# Editing an antibody against HypA

The antibody Fv studied here covers a mostly helical surface of the hydrogenase maturation factor HypA from Eubacteriales. Nonpolar side chains lie among charged ones there, bordered by loops and the target's N-terminus. All structures and binding outcomes below are computer predictions, not measurements.

Target sequence: MHELPVVLDIIRVMDEEAEKNKIKKINKISLVIGELSSIIDESVQMYFEVAAKGHPCEGADLVFEHRPAMLRCQSCGKKFPHTRDFQCPDCGGDSILIKGTGREFYILSFDGQ

Starting antibody: VH: EVQLVESGAEVKKPGSSVKVSCKASGYTDDVYIDHWVRQAPGQGLEWMGGILPPLDDTYYAQKFQGRVTITADESTSTAYMELSSLRSEDTAVYYCARMVFFPPFVIGVWGQGTTVTVSS VL: QSALTQPASVSGSLGQSVTISCTGTSSDIERLIYVSWYQQHPGKAPNLMIYEDKRPSGVSNRFSGSKSGNTASLTISGLQAEDEADYYCSSLTFSDFYVFGGGTKLTVL

A model of the two together, with the target as the first chain:
């Protein structure tokens, strides 16, 4: 996954929201990033600093909320955050990934004037 | 405004490589992406890849991954695209095109195109 | 296989209006990002006509762009003979960064 197109889409959404809400400057953007998305915070920050020049969101603080992939134990049914060995913390049984978790990427909120 | 001038037409044998240059002149924004787009005879536009010179960052279409190399020399305002292991189906016109970031993410300038013919 | 689908051809009479569609593949590409439209006459480089819903300087106000859901549209009103050309849409993508539609040949009758 390429962080640059993702950053360009963030800027697009912020341009639309600023116009719609008559906001001249966006100061903060809160992002949700799932651990399986392959998006790296430092790369997002780097591309954003370059690409946001001239936009209402130029210079905005990026806040990253990371969300784990979730596992479910096949033996006892416990849901828990992803671990390297996929072992249930309660019973030691094998676990599987809960489909749809860990791949999130979206703007949670923003703040501006 | 910026103008993009590409290198001249080339005739190549299968299995060889070609390197097309794209020289920019006139006003240049601080941040831009130079894209490479090809068009085989009678076919549509096909994006090959691009380069963001300020970050020395390159992007390649999966179809061309491993055969295309895109570089830039900011001191001469020139971007390069090299395509290796040429086949007859690589016969096309090769364009460079510049995307600016303000207004957002617009390709407004194209080179004149470089015809590459791969004879078998 | 382009991720953007355009009709292969459209036609219209002088003075009429035509609309060219551009649709992303629904299951793997969720939306169009920074849609642009290019006009290409035979033997020439493409020329930017529309970016999102805006016209670059020098482009006739007969050209307009819109987007609804996963489909963008280029509308050309008051068709003139010089409008006969190939038209391409484009979008950013998360997988391959950038993509062009397959192109549409406009014939002016």
């Amino acid at each position: 996954m390429h962080e640059l197109p993702v950053v360009l889409d963030i800027i697009r959404v912020m341009d639309e929201e600023a116009e719609k809400n008559k906001i001249k400057k966006i100061n903060k953007i809160s992002l949700v990033i799932g651990e399986l998305s392959s998006i790296i915070d430092e790369s997002v920050q780097m591309y954003f600093e370059v690409a946001a020049k001239g936009h209402p969101c130029e210079g905005a603080d990026l806040v990253f909320e990371h969300r784990p992939a979730m596992l479910r134990c096949q033996s006892c049914g416990k849901k828990f955050p992803h671990t390297r060995d996929f072992q249930c913390p309660d019973c030691g049984g094998d676990s599987i990934l809960i489909k749809g978790t860990g791949r999130e990427f979206y703007i949670l909120s923003f703040d501006g004037q | 405004e910026v103008q993009l001038v590409e290198s001249g037409a080339e005739v190549k044998k299968p299995g060889s490589s070609v390197k097309v240059s794209c020289k920019a002149s006139g006003y240049t924004d601080d941040v831009y992406i130079d894209h490479w787009v090809r068009q085989a005879p009678g076919q549509g536009l096909e994006w090959m890849g691009g380069i963001l010179p300020p970050l020395d960052d390159t992007y390649y279409a999966q179809k061309f991954q491993g055969r295309v190399t895109i570089t830039a020399d900011e001191s001469t305002s020139t971007a390069y695209m090299e395509l290796s292991s040429l086949r007859s189906e690589d016969t096309a016109v090769y364009y460079c095109a510049r995307m600016v970031f303000f207004p957002p993410f617009v390709i407004g300038v194209w080179g004149q195109g470089t015809t590459v013919t791969v004879s078998s | 296989q382009s991720a953007l689908t355009q009709p292969a051809s459209v036609s219209g009479s002088l003075g009429q209006s035509v609309t060219i569609s551009c649709t992303g593949t629904s299951s793997d590409i969720e939306r169009l990002i920074y849609v642009s439209w290019y006009q290409q006459h035979p033997g020439k480089a493409p020329n930017l006509m529309i970016y999102e819903d805006k016209r670059p300087s020098g482009v006739s106000n007969r050209f307009s762009g819109s987007k609804s859901g996963n489909t963008a549209s280029l509308t050309i009103s008051g068709l003139q003979a010089e409008d006969e050309a190939d038209y391409y849409c484009s979008s950013l993508t998360f997988s391959d960064f950038y993509v062009f539609g397959g192109g549409t040949k406009l014939t002016v009758l």

Residues are numbered sequentially along each chain, rather than by an antibody convention.

## Light-chain Tyr34→Ile

Problem: Light-chain Tyr34, in CDR-L1, rests against target Leu8 and Arg12 and hydrogen-bonds to that arginine's backbone. What happens with isoleucine?

Solution: Predicted affinity increases, and this mutant becomes the best design so far. Ile34 retains only the packing against Arg12. Elsewhere, light-chain Ile29 and Ile33 meet target Arg103 and Pro5, respectively, while light-chain Ser95 loses a backbone hydrogen bond to target His2. Light-chain Arg31 and Lys67 no longer sit near Arg12, so reduced repulsion between positive charges may contribute.

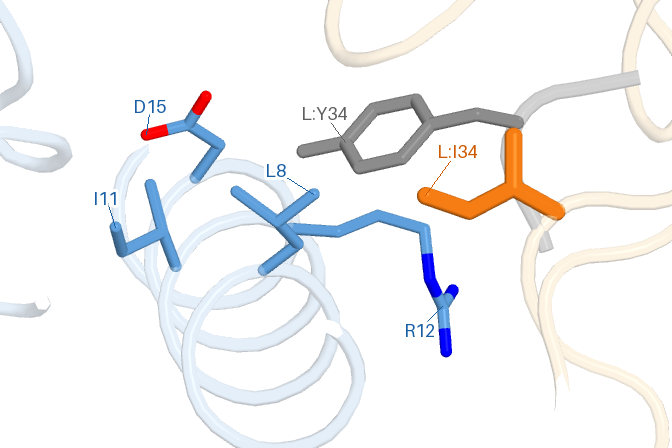
Light-chain Tyr34→Ile, with the old side chain gray, the new one orange, and target Leu8, Ile11, Arg12 and Asp15 blue. These views use one predicted model apiece and draw its polar contacts as dashes; a bond that most other predictions lack is treated as absent in the text.

## Light-chain Arg31→His

Problem: Light-chain Arg31, in CDR-L1, forms a salt bridge with target Asp9. How does histidine compare?

Solution: The edit is predicted to be harmless, but brings no gain and is not kept. His31 hydrogen-bonds to Asp9, and light-chain Ser95 regains its bond to target His2, perhaps offsetting the lost salt bridge.

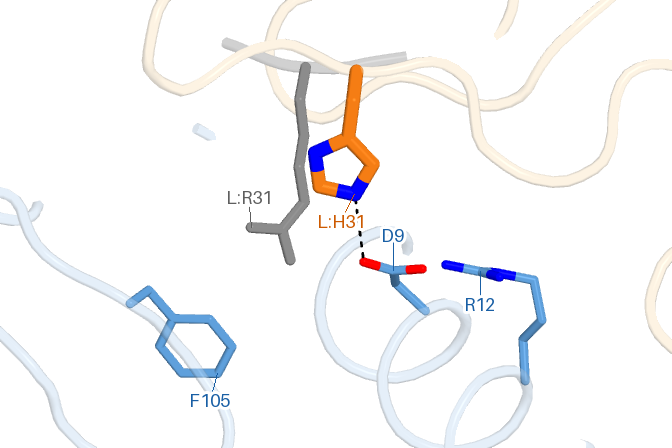
Light-chain Arg31→His with target Asp9, Arg12 and Phe105.

## Heavy-chain Pro54→Val

Problem: Heavy-chain Pro54, in CDR-H2, only grazes target Val50. What does valine do here?

Solution: It is expected to help, and the edit is carried forward. Val54 makes equally slight contact with Val50, so the contacts do not explain the gain. Removing proline's backbone constraint might let the loop settle differently.

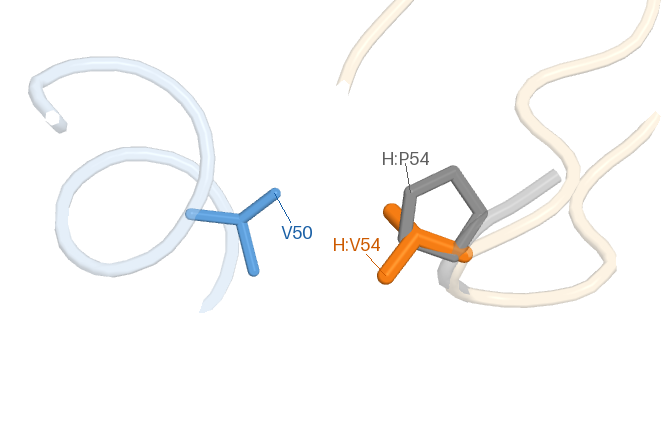
Heavy-chain Pro54→Val beside target Val50.

## Light-chain Pro56→Ala

Problem: Light-chain Pro56, in CDR-L2, has no consistent contact with HypA. Does alanine change the prediction?

Solution: Predicted affinity holds steady, and the best design so far stands. Ala56 also lacks a lasting contact. A salt bridge appears between light-chain Glu52 and target Arg12, without evident benefit.

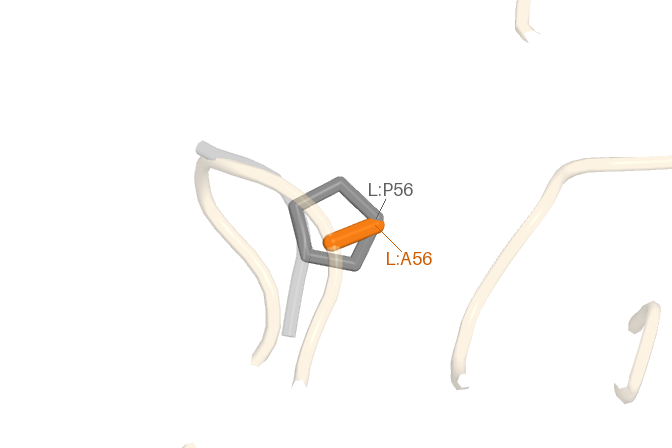
Light-chain Pro56→Ala, with no target residue close enough to draw.

## Heavy-chain Leu52→Asp, Asp57→Ser and Phe102→Met

Problem: In CDR-H2, heavy-chain Leu52 and Asp57 lie against target Tyr47, and Asp57 also hydrogen-bonds to it. In CDR-H3, heavy-chain Phe102 covers target Gly54 and His55. How do aspartate, serine and methionine fare in their respective places?

Solution: Predicted affinity decreases sharply, and the mutant is dropped. It cannot be placed reliably on the target, so its contacts are unknown. Burying a charge, shortening a hydrogen-bonding side chain or losing a flat ring could each be costly, but no edit can be singled out.

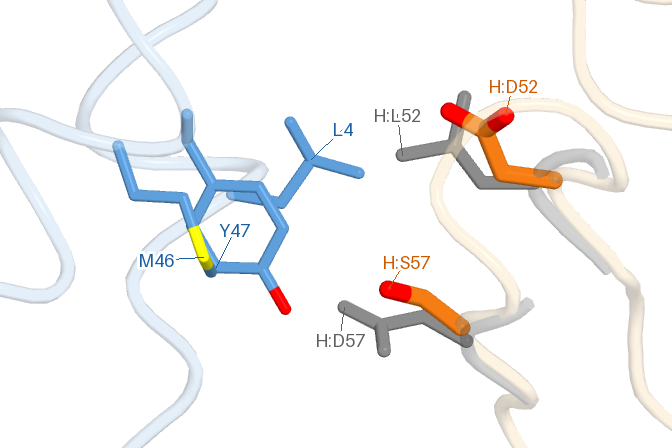
Heavy-chain Asp57→Ser and Leu52→Asp laid onto the earlier design's pose, with target Leu4, Met46 and Tyr47.

## Heavy-chain Val31→Asn

Problem: Heavy-chain Val31, in CDR-H1, touches target Val50. What follows from polar asparagine?

Solution: Predicted binding is about the same, so valine stays. Asn31 keeps the contact and hydrogen-bonds to the Val50 backbone. Light-chain Ile33 also reaches target Val6, and light-chain Phe94 reaches target His2 and Ile39. Extra contacts evidently need not improve a design.

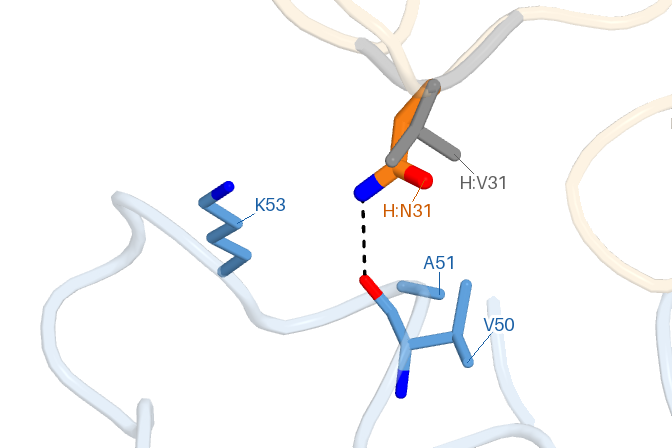
Heavy-chain Val31→Asn with target Val50, Ala51 and Lys53.

## Heavy-chain Pro104→Ala with light-chain Pro56→Ala and Leu92→Met

Problem: Heavy-chain Pro104, in CDR-H3, meets target His55. Light-chain Leu92, in CDR-L3, meets target Pro5, while light-chain Pro56 has no regular partner. What if both prolines become alanine and the leucine becomes methionine?

Solution: The combination is predicted to be helpful, and all three edits enter the best design so far. Met92 spans target Pro5 and Leu8, neither alanine holds a contact, and heavy-chain Phe105 picks up target His55. Heavy-chain Tyr59 loses its contact with target Leu4 and its hydrogen bond to target Tyr47, and light-chain Ile34 leaves target Arg12.

Flexible methionine may fit the nonpolar helix face better, or CDR-H3 may relax. Pro56→Ala is neutral alone, but the other edits are never separated.

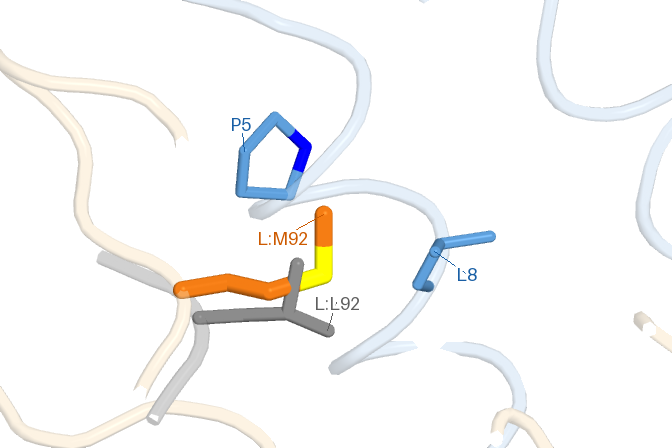
Light-chain Leu92→Met with target Pro5 and Leu8.

## Heavy-chain Val31→Ile with light-chain Ile29→Phe and Phe94→Leu

Problem: Heavy-chain Val31 contacts target Val50, and light-chain Ile29, in CDR-L1, contacts target Met1 and Arg103. Light-chain Phe94, in CDR-L3, touches target Met1 and Val6 and shares a backbone-to-backbone hydrogen bond with target His2. What comes of isoleucine, phenylalanine and leucine, respectively?

Solution: Together they are expected neither to help nor to hurt, and none is kept. Ile31 adds target Lys53 and Phe29 adds target Leu36, while Leu94 loses Met1 but keeps its other contacts. The changes may cancel, or each may matter little.

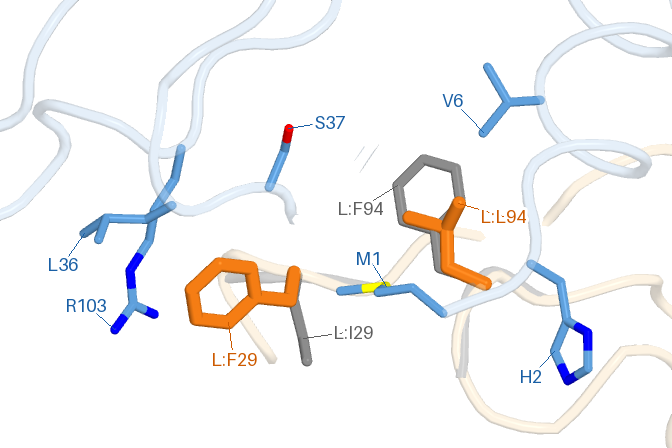
Light-chain Phe94→Leu and Ile29→Phe with target Met1, His2, Val6, Leu36, Ser37 and Arg103.

## Heavy-chain Asp29→Ser

Problem: Heavy-chain Asp29, in CDR-H1, makes no persistent target contact. What is the effect of uncharged serine?

Solution: Predicted affinity is essentially unchanged, and aspartate remains. Serine finds no partner either, suggesting that this charge matters little to the interface.

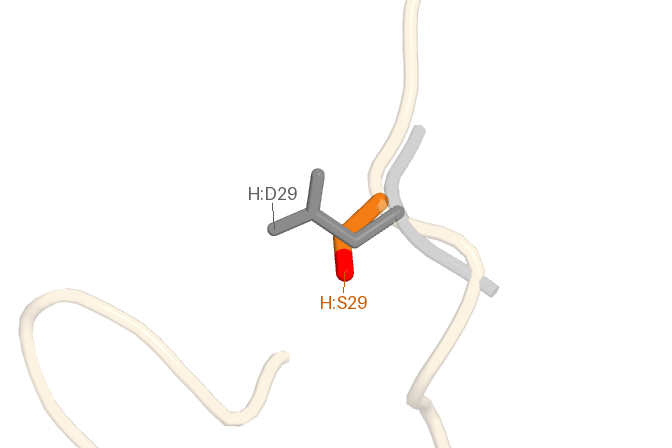
Heavy-chain Asp29→Ser, with no target residue near enough to show.

## Light-chain Ser95→Leu

Problem: Light-chain Ser95, in CDR-L3, brushes target Met1 and His2. How does a larger, nonpolar leucine fare?

Solution: The mutant is predicted to bind about as well as the best design so far and is set aside. Leu95 settles against Met1, and heavy-chain Tyr59 regains target Leu4. Chain ends are often mobile, which may limit the value of touching Met1.

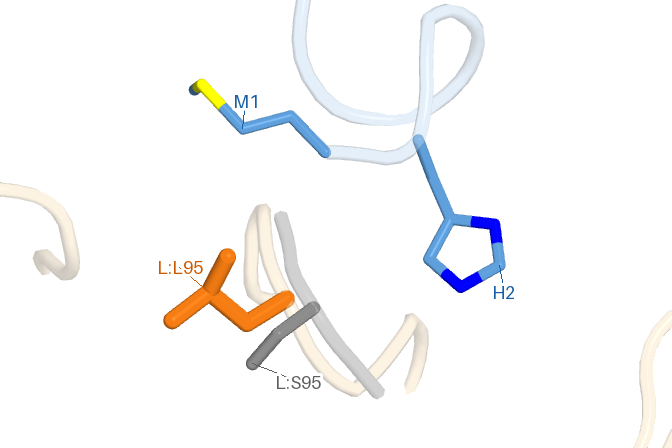
Light-chain Ser95→Leu with target Met1 and His2.

## Light-chain Ser95→Gln

Problem: What if the same light-chain serine, at the fringe of target Met1 and His2, becomes a long, polar glutamine?

Solution: This edit is predicted to be harmless too, and serine stays. Gln95 only skims the same residues, so the position appears tolerant of both size and polarity.

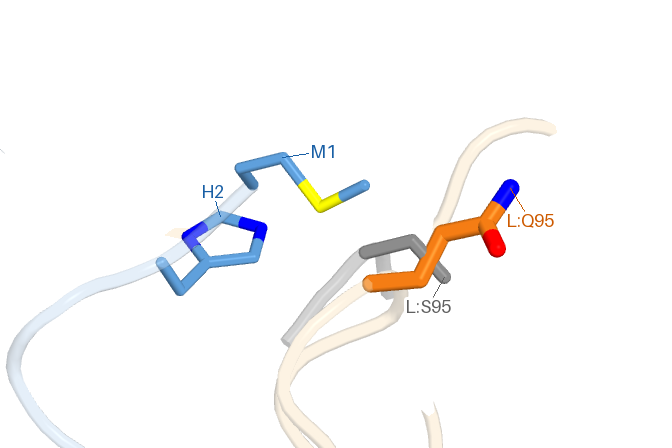
Light-chain Ser95→Gln with target Met1 and His2.

## Light-chain Phe94→Leu

Problem: Light-chain Phe94 lies against target Met1 and Val6 and bonds to the backbone of target His2. What does leucine do on its own?

Solution: Predicted affinity stays level, and phenylalanine is retained. Leu94 preserves all these contacts, suggesting that the aromatic ring is dispensable.

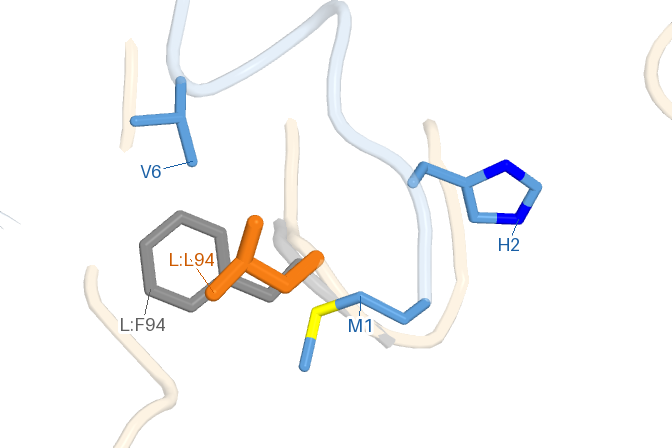
Light-chain Phe94→Leu with target Met1, His2 and Val6.

## Heavy-chain Gly108→Glu

Problem: Heavy-chain Gly108, in CDR-H3, has no stable contact with HypA. What happens when glutamate adds bulk and charge?

Solution: The predicted effect is neutral, and the edit is left behind. Glu108 does not engage the target either, which probably explains the tolerance.

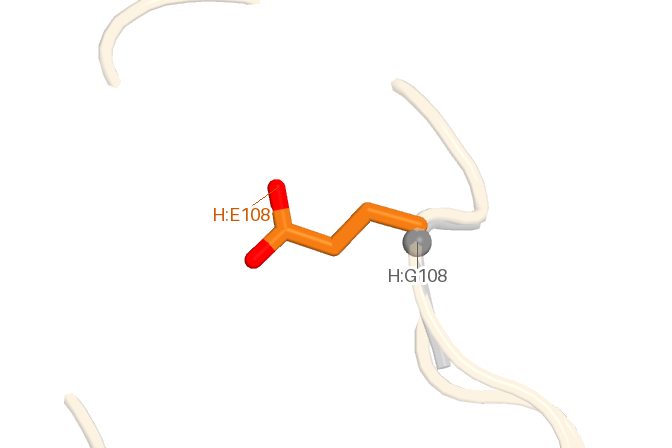
Heavy-chain Gly108→Glu, with no target residue within drawing range.

## Heavy-chain Phe105→Val

Problem: Heavy-chain Phe105, in CDR-H3, nestles against target Leu8, Ile11 and His55. How does the smaller valine compare?

Solution: Valine is predicted to be harmless, though it is not adopted. It keeps only the Leu8 contact, so the ring's reach to Ile11 and His55 may contribute little.

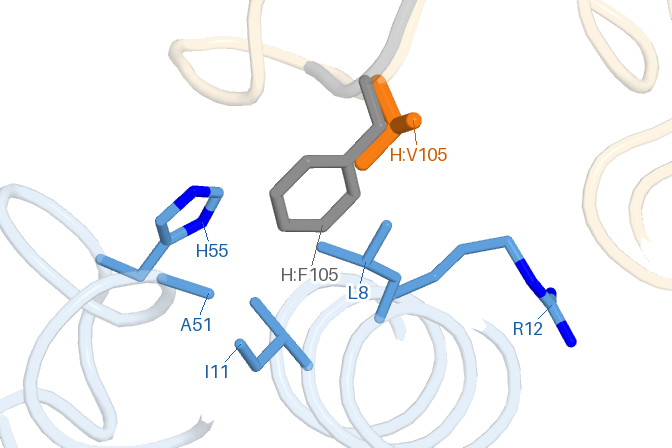
Heavy-chain Phe105→Val with target Leu8, Ile11, Arg12, Ala51 and His55.

## What HypA wants from a binder

The best design overall carries heavy-chain Pro54→Val and Pro104→Ala with light-chain Tyr34→Ile, Pro56→Ala and Leu92→Met. Its predicted binding is far better than the starting antibody's, and its interface is modelled with confidence.

Final antibody: VH: EVQLVESGAEVKKPGSSVKVSCKASGYTDDVYIDHWVRQAPGQGLEWMGGILPVLDDTYYAQKFQGRVTITADESTSTAYMELSSLRSEDTAVYYCARMVFFPAFVIGVWGQGTTVTVSS VL: QSALTQPASVSGSLGQSVTISCTGTSSDIERLIIVSWYQQHPGKAPNLMIYEDKRASGVSNRFSGSKSGNTASLTISGLQAEDEADYYCSSMTFSDFYVFGGGTKLTVL

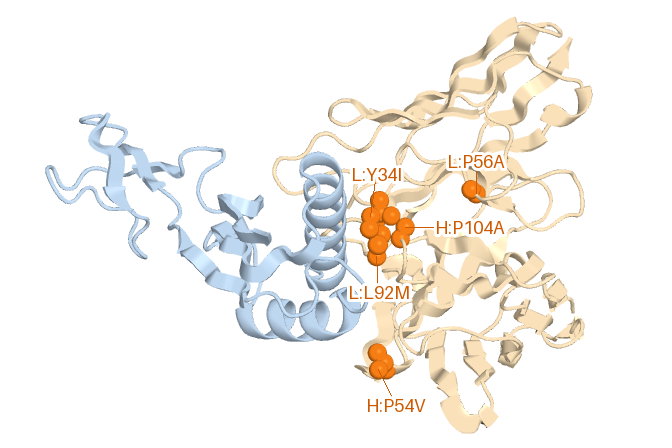
The final complex, with the target pale blue, the antibody pale orange and side chains that differ from the start as orange spheres.

The predictions favor nonpolar coverage of target Leu4, Pro5, Val6 and Leu8, supplied by light-chain Ile33, Ile34, Met92, Phe94 and Phe97 and heavy-chain Phe105. Large rings are not always needed: isoleucine is preferred to tyrosine at light-chain 34, and smaller nonpolar residues suffice at light-chain 94 and heavy-chain 105. Target Asp9 accepts either a salt bridge or a hydrogen bond from light-chain 31.

Across target Met46 to His55, the favored design uses nonpolar heavy-chain Leu52, Leu55, Phe101 and Phe102, with heavy-chain Asp57 hydrogen-bonding to target Tyr47. The change to avoid is heavy-chain Leu52→Asp, Asp57→Ser and Phe102→Met in combination, which is predicted to be very harmful. Simply adding peripheral contacts, as at heavy-chain 31 or light-chain 95, brings no predicted gain.